# Designing a nanobody against the taro 12 kD storage protein

The surface that the nanobody covered on the 12 kD storage protein of taro (Colocasia esculenta) was made of short stretches of strand and the loops around them. It offered exposed aromatic rings, histidines, an arginine and a pair of neighboring aspartates, so it mixed nonpolar patches with charges of both signs.

Target sequence: NIPFTNNLLFSGQVLYGDGRLTAKNHQLVMQGDCNLVLYGGKYGWQSNTHGNGEHCFLRLNHKGELIIKDDDFKTIWSSSSSSKQGDYVLILRDDGFAVIYGPAIWETSPQ

Starting nanobody sequence: QVQLVESGGGLVQPGRSLRLSCAASGYDFSYFYMAWYRQAPGKQRELVASIISDGSTKYADSVKGRFTISRDNGKNTVYLQMNSLKPEDTAVYYCNVGGSDYWGQGTQVTVSS

In silico complex, binder last:
């Protein structure tokens, strides 16, 4: 078991309305108004999708793309990043940047 | 590590009812959006019903008026009440944290005379 932490989102996971990642004084919030907003730090950032969908959620897919979808699974926003199929992680770092890392390139083998 | 465990499936005659349960544990925020899907042999998995934490629901047209999704947040459990079952409802029913890769193992529902 890897301890759950509040600054990571693994591929295949989602953040729902007002779900957030936190690191120090920074928060990346999937807001109920369908806007993805990075709070704290020196510079702000947002997806600028306020009001663009109902019951939106944030998903990191297995190609390294971060996507906001509404409750009909319509894509509202995308990081427009994409790479080979694999396992990825979105990390909100202590310096206030949210960064996607991956794909996984090594793992222990089953014995 | 989200775990979803479905139960309540079985063999029933057309016109009868079943109630499916999905017990969820793990990642607290993952219970915001819960869904039931079903998959019949040789067919694509299809959304049956969904419910979000504010109680809002959606249903596939094929089950509207017959199926009801509900949740008990105190028990971290989602239910699917299936009334007036038809042979075409025969499928494995899966619980899902909506939009995520987290799925249960499924529970078989068979409707036949």
């Amino acid at each position: 078991n890897i301890p759950f932490t509040n600054n990571l989102l693994f591929s295949g996971q989602v953040l729902y309305g007002d779900g957030r990642l936190t690191a120090k004084n920074h928060q990346l919030v999937m807001q109920g108004d369908c806007n993805l907003v990075l709070y704290g730090g020196k510079y702000g950032w947002q997806s600028n999708t306020h009001g663009n969908g109902e019951h939106c959620f944030l998903r990191l897919n297995h190609k390294g793309e971060l996507i906001i979808k509404d409750d009909d699974f319509k894509t509202i926003w995308s990081s427009s990043s994409s790479s080979k199929q694999g396992d990825y992680v979105l990390i909100l770092r202590d310096d206030g940047f949210a960064v996607i890392y991956g794909p996984a390139i090594w793992e222990t083998s089953p014995q | 590590q989200v775990q979803l465990v479905e139960s309540g499936g079985g063999l029933v005659q057309p016109g009868r009812s079943l109630r499916l349960s999905c017990a969820a544990s793990g990642y607290d925020f993952s219970y915001f959006y819960m869904a039931w899907y079903r998959q019949a042999p040789g067919k694509q998995r299809e959304l049956v019903a969904s419910i979000i934490s504010d109680g809002s629901t959606k249903y596939a047209d094929s089950v509207k008026g017959r199926f009801t999704i509900s949740r008990d947040n105190g028990k971290n459990t989602v239910y699917l009440q299936m009334n007036s079952l038809k042979p075409e409802d025969t499928a494995v029913y899966y619980c899902n944290v909506g939009g995520s890769d987290y799925w249960g193992q499924g529970t078989q529902v068979t409707v036949s005379s």

Residues are numbered sequentially along each chain, not by an antibody scheme. All structures were predicted, and every effect came from comparing computed interfaces rather than from measurement.

In the starting model, all three of the binder's complementarity-determining regions (CDRs) reached the target. In CDR1, Tyr27 lay against target Phe4, while Phe32 and Tyr33 gathered around target Tyr16. In CDR2, Ile52 touched target His55, and Lys58 paired with target Asp71 and Asp72. CDR3, from Val97 to Tyr102, ran along target Gly12, Gln13, Val14 and Tyr16 and also met target Arg59 and His62. Each trial was made from, and compared with, the best design so far, called the parent.

Trial 1. Ser30Arg + Tyr33Trp, both in CDR1, was predicted to improve binding. Binder position 30 had no lasting contact with the target as either serine or arginine. Tyr33 had rested on target Tyr16 and Phe57, with a backbone hydrogen bond to Tyr16. The larger tryptophan lost that bond but kept both ring contacts and extended to target His55 and Asp71. Binder Tyr31 also settled against target Tyr16 and hydrogen-bonded to its backbone. The broader CDR1 contact may have helped, although the trial could not assign the gain to either substitution. Both were carried forward.

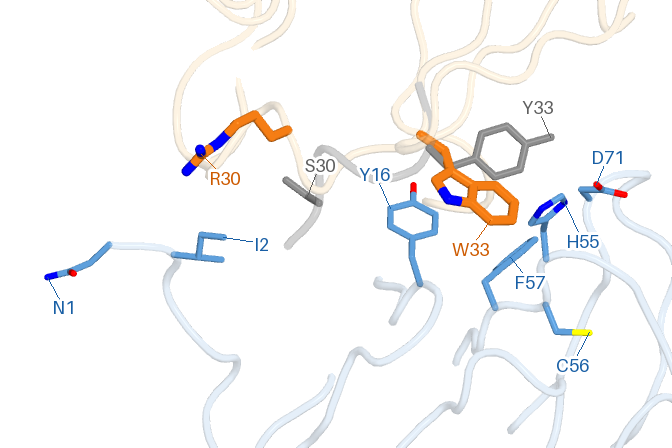
Ser30Arg + Tyr33Trp is shown near target Tyr16, His55, Phe57 and Asp71, with old side chains in gray, new ones in orange and target residues in blue. Only one of the repeated predictions is pictured each time, with dashes for its possible hydrogen bonds; the text counts only contacts that most of the models share.

Trial 2. Gly99Asp, in CDR3, was expected to reduce affinity sharply. The glycine had made a backbone hydrogen bond to target Arg59. With aspartate there, the nanobody could not be placed reliably on the target, so no new contacts were available to explain the result. Replacing glycine adds bulk and restricts the backbone, which this parent's loop may have accommodated poorly. The parent was kept.

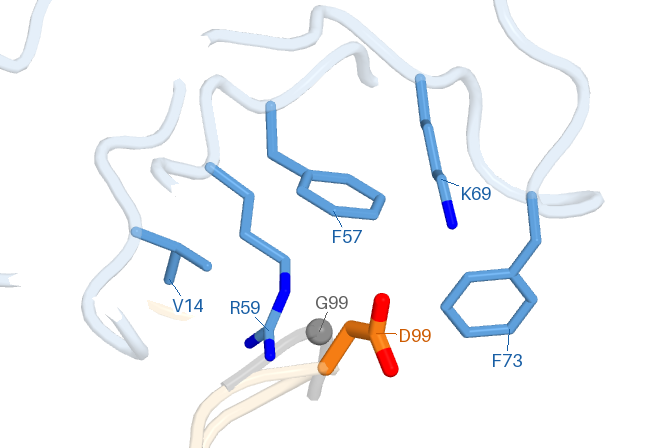
Gly99Asp is shown with target Val14, Phe57, Arg59, Lys69 and Phe73.

Trial 3. Ile52Phe, in CDR2, was expected to enhance affinity. Isoleucine had touched only target His55, whereas phenylalanine reached Asp71 as well, and binder Asp54 and Ser56 both gained hydrogen bonds to His55. CDR1 adjusted too: Trp33 exchanged target His55 for Phe73, and Tyr31 lost its hold on target Tyr16. A flat ring can cover more of a histidine than a branched chain does, and it may also have positioned its polar neighbors for bonding. This design became the parent.

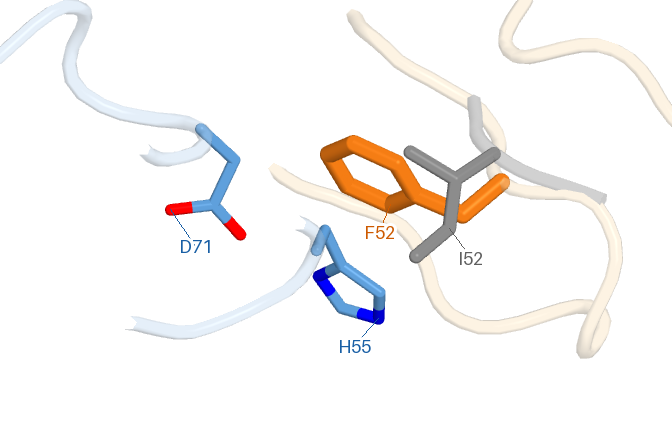
Ile52Phe is shown with target His55 and Asp71.

Trial 4. Ser100Gly, in CDR3, was predicted to impair binding severely. Serine had sat against target Val14, but glycine only grazed Gly12, Val14 and Arg59. Farther away, binder Lys58 lost its close fit against target Asp71. Removing even a small side chain can leave a gap, and the extra flexibility of glycine may have loosened the loop. Ser100 stayed.

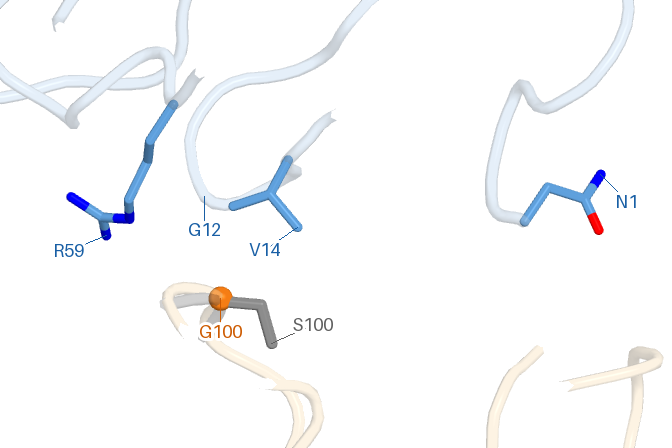
Ser100Gly is shown with target Gly12, Val14 and Arg59.

Trial 5. Asp28Asn + Asp101Gln, which neutralized an acid in CDR1 and another in CDR3, was expected to reduce affinity greatly. Binder Asp28 had only brushed target Ile2, and asparagine found no stable partner. Binder Asp101 had been much more involved: it lay against target Gly12, shared a backbone-to-backbone hydrogen bond with it, hydrogen-bonded to His62 and formed a salt bridge with Arg59. Glutamine preserved all of this except the salt bridge. That lost charge pair was the likeliest cause, though the substitutions were not separated. Neither was kept.

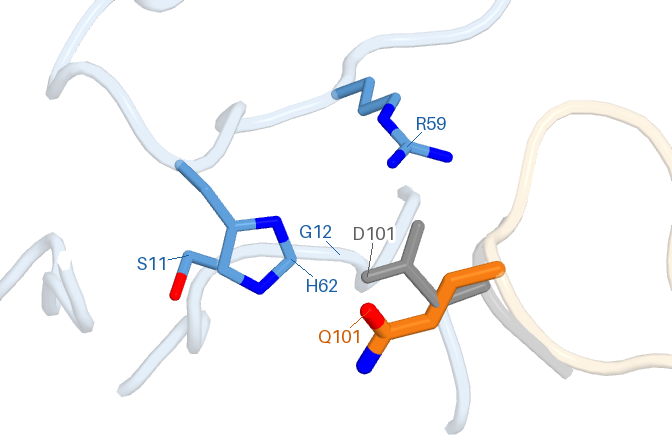
Asp101Gln is shown with target Ser11, Gly12, Arg59 and His62.

Trial 6. With Phe32His, in CDR1, predicted binding was essentially unchanged. Phenylalanine had touched target Asn1, Ile2 and Tyr16, and the smaller, more polar histidine retained Asn1 and Tyr16. This suggested that the Ile2 contact mattered little and that either ring could serve beside the target's amino terminus. The parent kept Phe32.

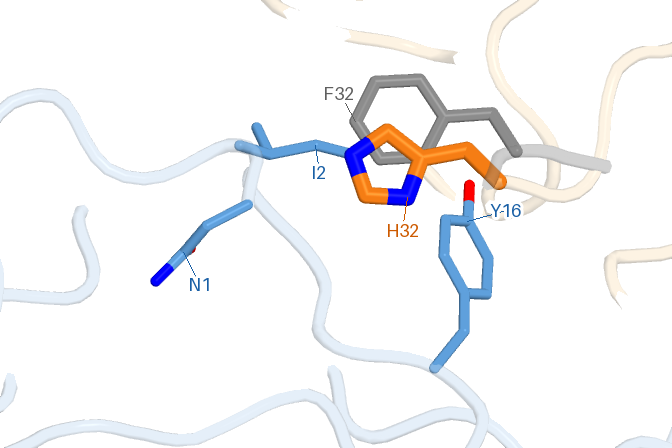
Phe32His is shown with target Asn1, Ile2 and Tyr16.

Trial 7. Asp54Asn, in CDR2, was predicted to impair binding. Aspartate had hydrogen-bonded to target His55, while asparagine made only glancing contact with it. The two side chains are nearly the same size, so the difference probably lay in their chemistry: a charged carboxylate accepts a hydrogen bond from histidine more strongly than a neutral amide does. The substitution was dropped.

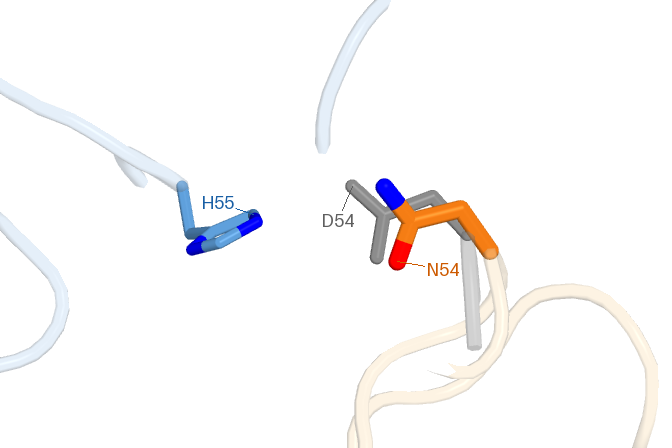
Asp54Asn is shown with target His55.

Trial 8. Asp101Ser, in CDR3, was expected to reduce affinity by a wide margin. Serine kept both the backbone hydrogen bond and the close contact with target Gly12. However, it lost the bond to target His62 and offered Arg59 an ordinary hydrogen bond in place of a salt bridge. Made alone, this substitution indicated that the aspartate side chain mattered beyond what its backbone supplied. The parent was retained.

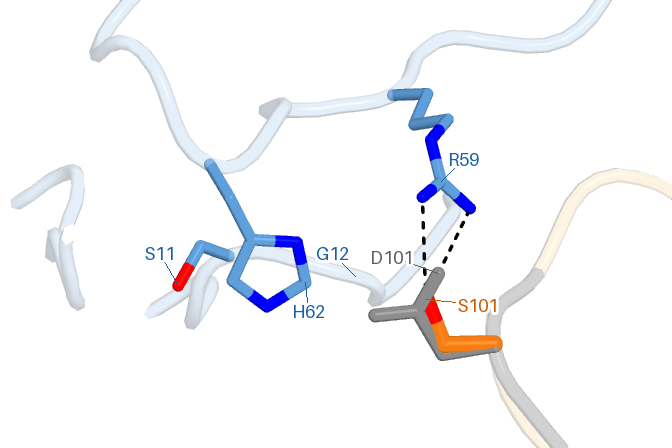
Asp101Ser is shown with target Ser11, Gly12, Arg59 and His62.

Trial 9. Asp101Arg reversed the charge at the same position and was predicted to impair binding severely. No trustworthy arrangement of the complex emerged, so the fate of the contacts with target Gly12, Arg59 and His62 was unknown. A long, positive side chain beside Arg59 could plausibly have caused both repulsion and crowding. Aspartate remained.

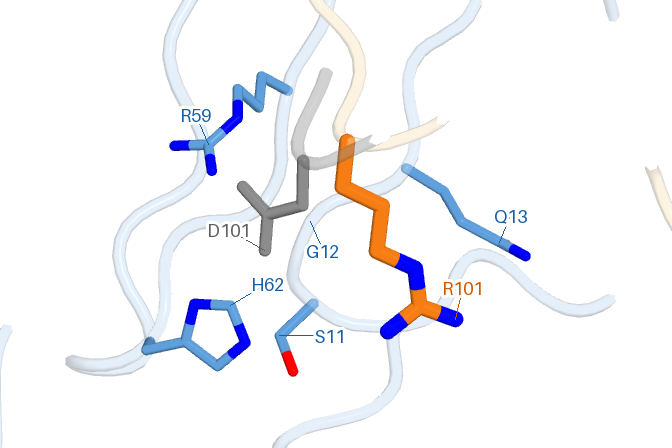
Asp101Arg is shown with target Gly12, Gln13, Arg59 and His62.

Trial 10. Lys58Asn, in CDR2, was expected to reduce affinity greatly. Lysine had lain along target Asp71 and formed salt bridges with both Asp71 and Asp72. The shorter, neutral asparagine managed only a hydrogen bond to Asp71. Elsewhere, binder Phe32 gained contact with target Val14, and binder Val97 drew away from target Tyr16. The adjacent acids appeared to need a positive partner long enough to reach both. Lys58 was kept.

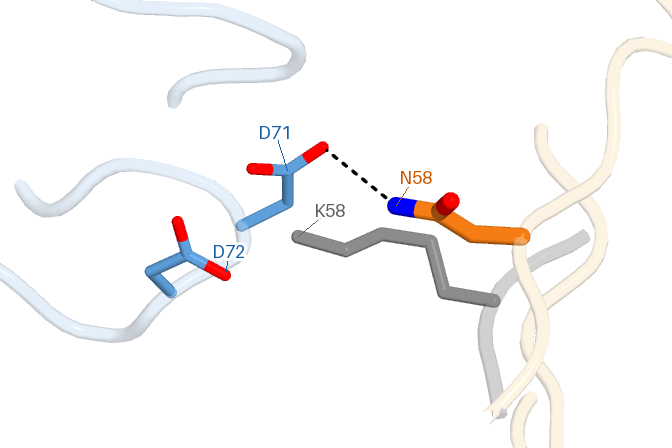
Lys58Asn is shown with target Asp71 and Asp72.

Trial 11. Lys58Arg + Val97Thr, in CDR2 and CDR3 respectively, was predicted to impair binding strongly. Arginine preserved the salt bridges to target Asp71 and Asp72 but not lysine's snug fit against Asp71. Threonine, shaped like valine but carrying a hydroxyl, scarcely reached the target Tyr16 that valine had leaned on. Either loss of packing, or both, could have been responsible; conserving charge and approximate shape was evidently not enough. The pair was discarded.

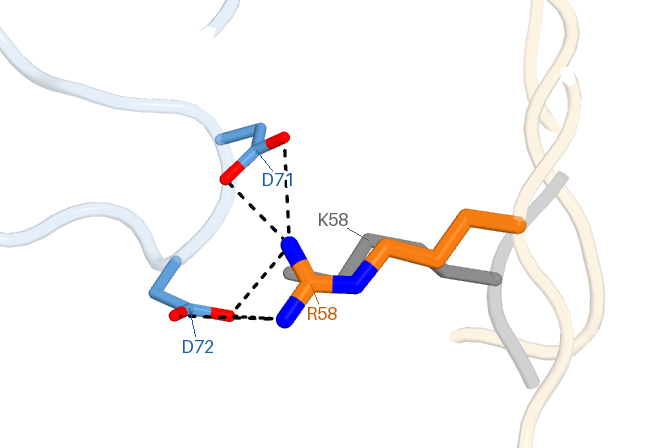
Lys58Arg is shown with target Asp71 and Asp72.

Trial 12. Gly98Phe, in CDR3, was predicted to improve binding. The backbone hydrogen bond from this position to target Tyr16 survived, and the new ring nestled against target Phe57, Asp71 and Phe73. Binder Trp33 gave up target Phe73 and gained His55 and Cys56. Phenylalanine probably helped by covering an aromatic patch that glycine had no side chain to reach. This design became the parent.

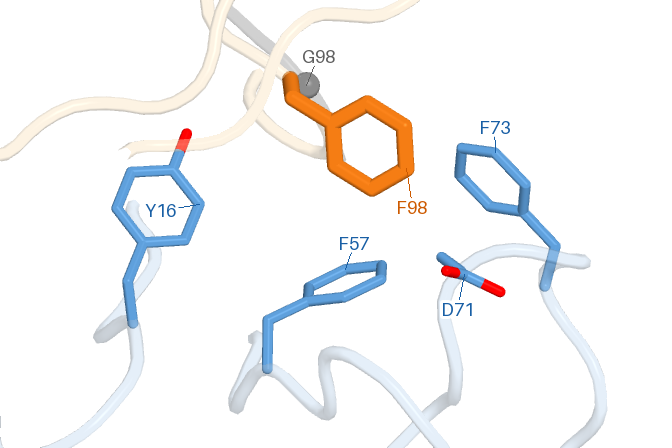
Gly98Phe is shown with target Tyr16, Phe57, Asp71 and Phe73.

Trial 13. Ser100Asn + Asp101Glu lengthened adjacent CDR3 side chains and was expected to reduce affinity sharply. Asparagine lost serine's contact with target Val14 and found no steady replacement. Glutamate still bonded to target Arg59 and His62, but the backbone pairing and close contact with Gly12 disappeared. Binder Val97 also parted from target Tyr16, and binder Tyr102 from target Gln13. Together, the longer side chains seemed to displace the loop, a cost that the surviving salt bridge did not offset. Neither was carried forward.

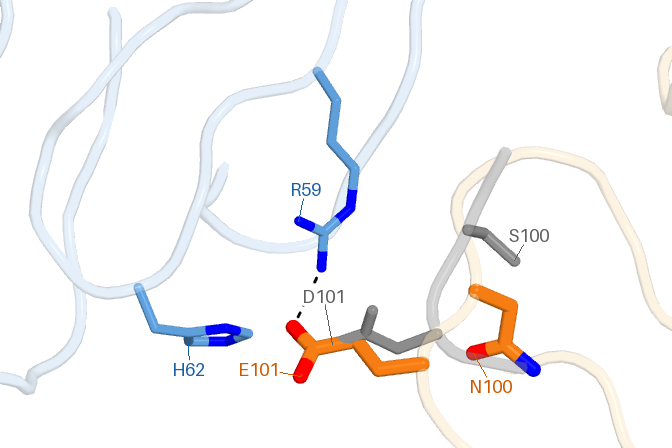
Ser100Asn + Asp101Glu is shown with target Arg59 and His62, with the old binder laid onto the new pose.

Trial 14. Gly99Asp, now made in a parent carrying Phe52 and Phe98, was expected to leave affinity about the same. Aspartate kept the backbone hydrogen bond to target Arg59, touched Phe57 and Phe73, and formed a salt bridge with Lys69. Binder Leu47 reached target Phe73, and binder Lys58 bonded to the backbone of target Asp71. In exchange, binder Phe98 lost target Asp71 and binder Ser100 lost target Val14, so gains and losses may have cancelled. The contrast with trial 2 showed how much a substitution's predicted effect can depend on the rest of the binder. Gly99 stayed.

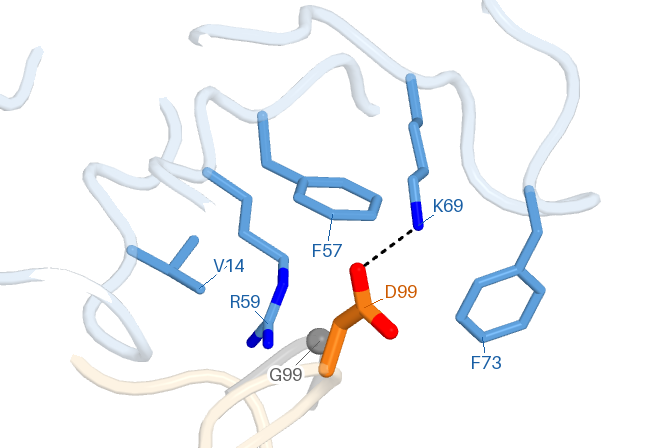
Gly99Asp is shown with target Val14, Phe57, Arg59, Lys69 and Phe73.

Trial 15. Trp33Tyr, a return to the starting CDR1 residue, made no appreciable difference to predicted binding. Tyrosine stayed against target Tyr16 and His55 and lost Cys56 and Phe57, but it added a backbone hydrogen bond to Tyr16 and a bond to the backbone of Gly17. Polar contacts apparently made up for the smaller ring. Whatever tryptophan had contributed in trial 1, it held no clear advantage here. The parent kept Trp33.

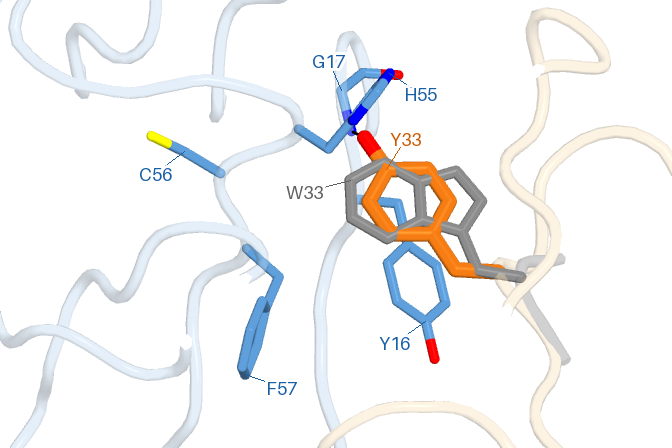
Trp33Tyr is shown with target Tyr16, Gly17, His55, Cys56 and Phe57.

Trial 16. Asp101Ser, repeated in the parent carrying Phe98, was predicted to impair binding. As before, serine held on to target Gly12, lost His62 and replaced the Arg59 salt bridge with a hydrogen bond. Binder Val97 also slipped off target Tyr16. The penalty was smaller than in trial 8, perhaps because Phe98 gave the loop extra support. The substitution was not kept.

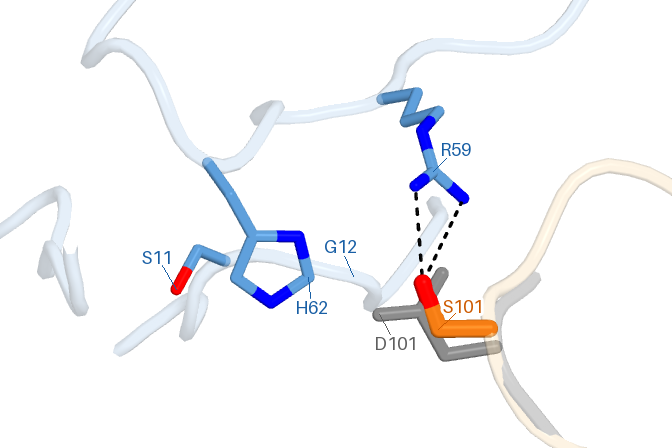
Asp101Ser is shown with target Ser11, Gly12, Arg59 and His62.

The best design overall came from trial 12 and carried Ser30Arg + Tyr33Trp + Ile52Phe + Gly98Phe. It was predicted to bind far better than the starting nanobody, and its interface was modelled with confidence.

Final nanobody sequence: QVQLVESGGGLVQPGRSLRLSCAASGYDFRYFWMAWYRQAPGKQRELVASIFSDGSTKYADSVKGRFTISRDNGKNTVYLQMNSLKPEDTAVYYCNVFGSDYWGQGTQVTVSS

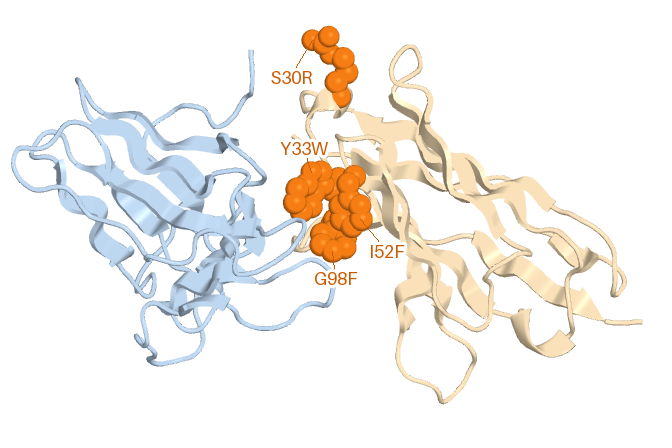
The final complex is shown with the target in pale blue, the binder in pale orange and the side chains that differ from the start as orange spheres.

Against this target, the predictions favored aromatic side chains supported by two charged anchors. The anchors were binder Asp101, a short acid that met target Arg59 and His62 while its backbone paired with Gly12, and binder Lys58, which spanned target Asp71 and Asp72. Phenylalanine suited binder position 52, beside target His55, and position 98, against target Phe57 and Phe73. Binder Asp54 was preferred to its amide as a partner for target His55, and the small Ser100 fitted against target Val14. CDR1 was more tolerant, accepting tryptophan or tyrosine at 33 and phenylalanine or histidine at 32.

The predictions disfavored neutralizing either anchor, reversing the charge at binder position 101 and removing the side chain at 100. Aspartate at 99 was neutral at best. Even the conservative-looking pairs Lys58Arg + Val97Thr and Ser100Asn + Asp101Glu were costly despite keeping their salt bridges, which suggested that this surface needed a close fit as well as matching charges.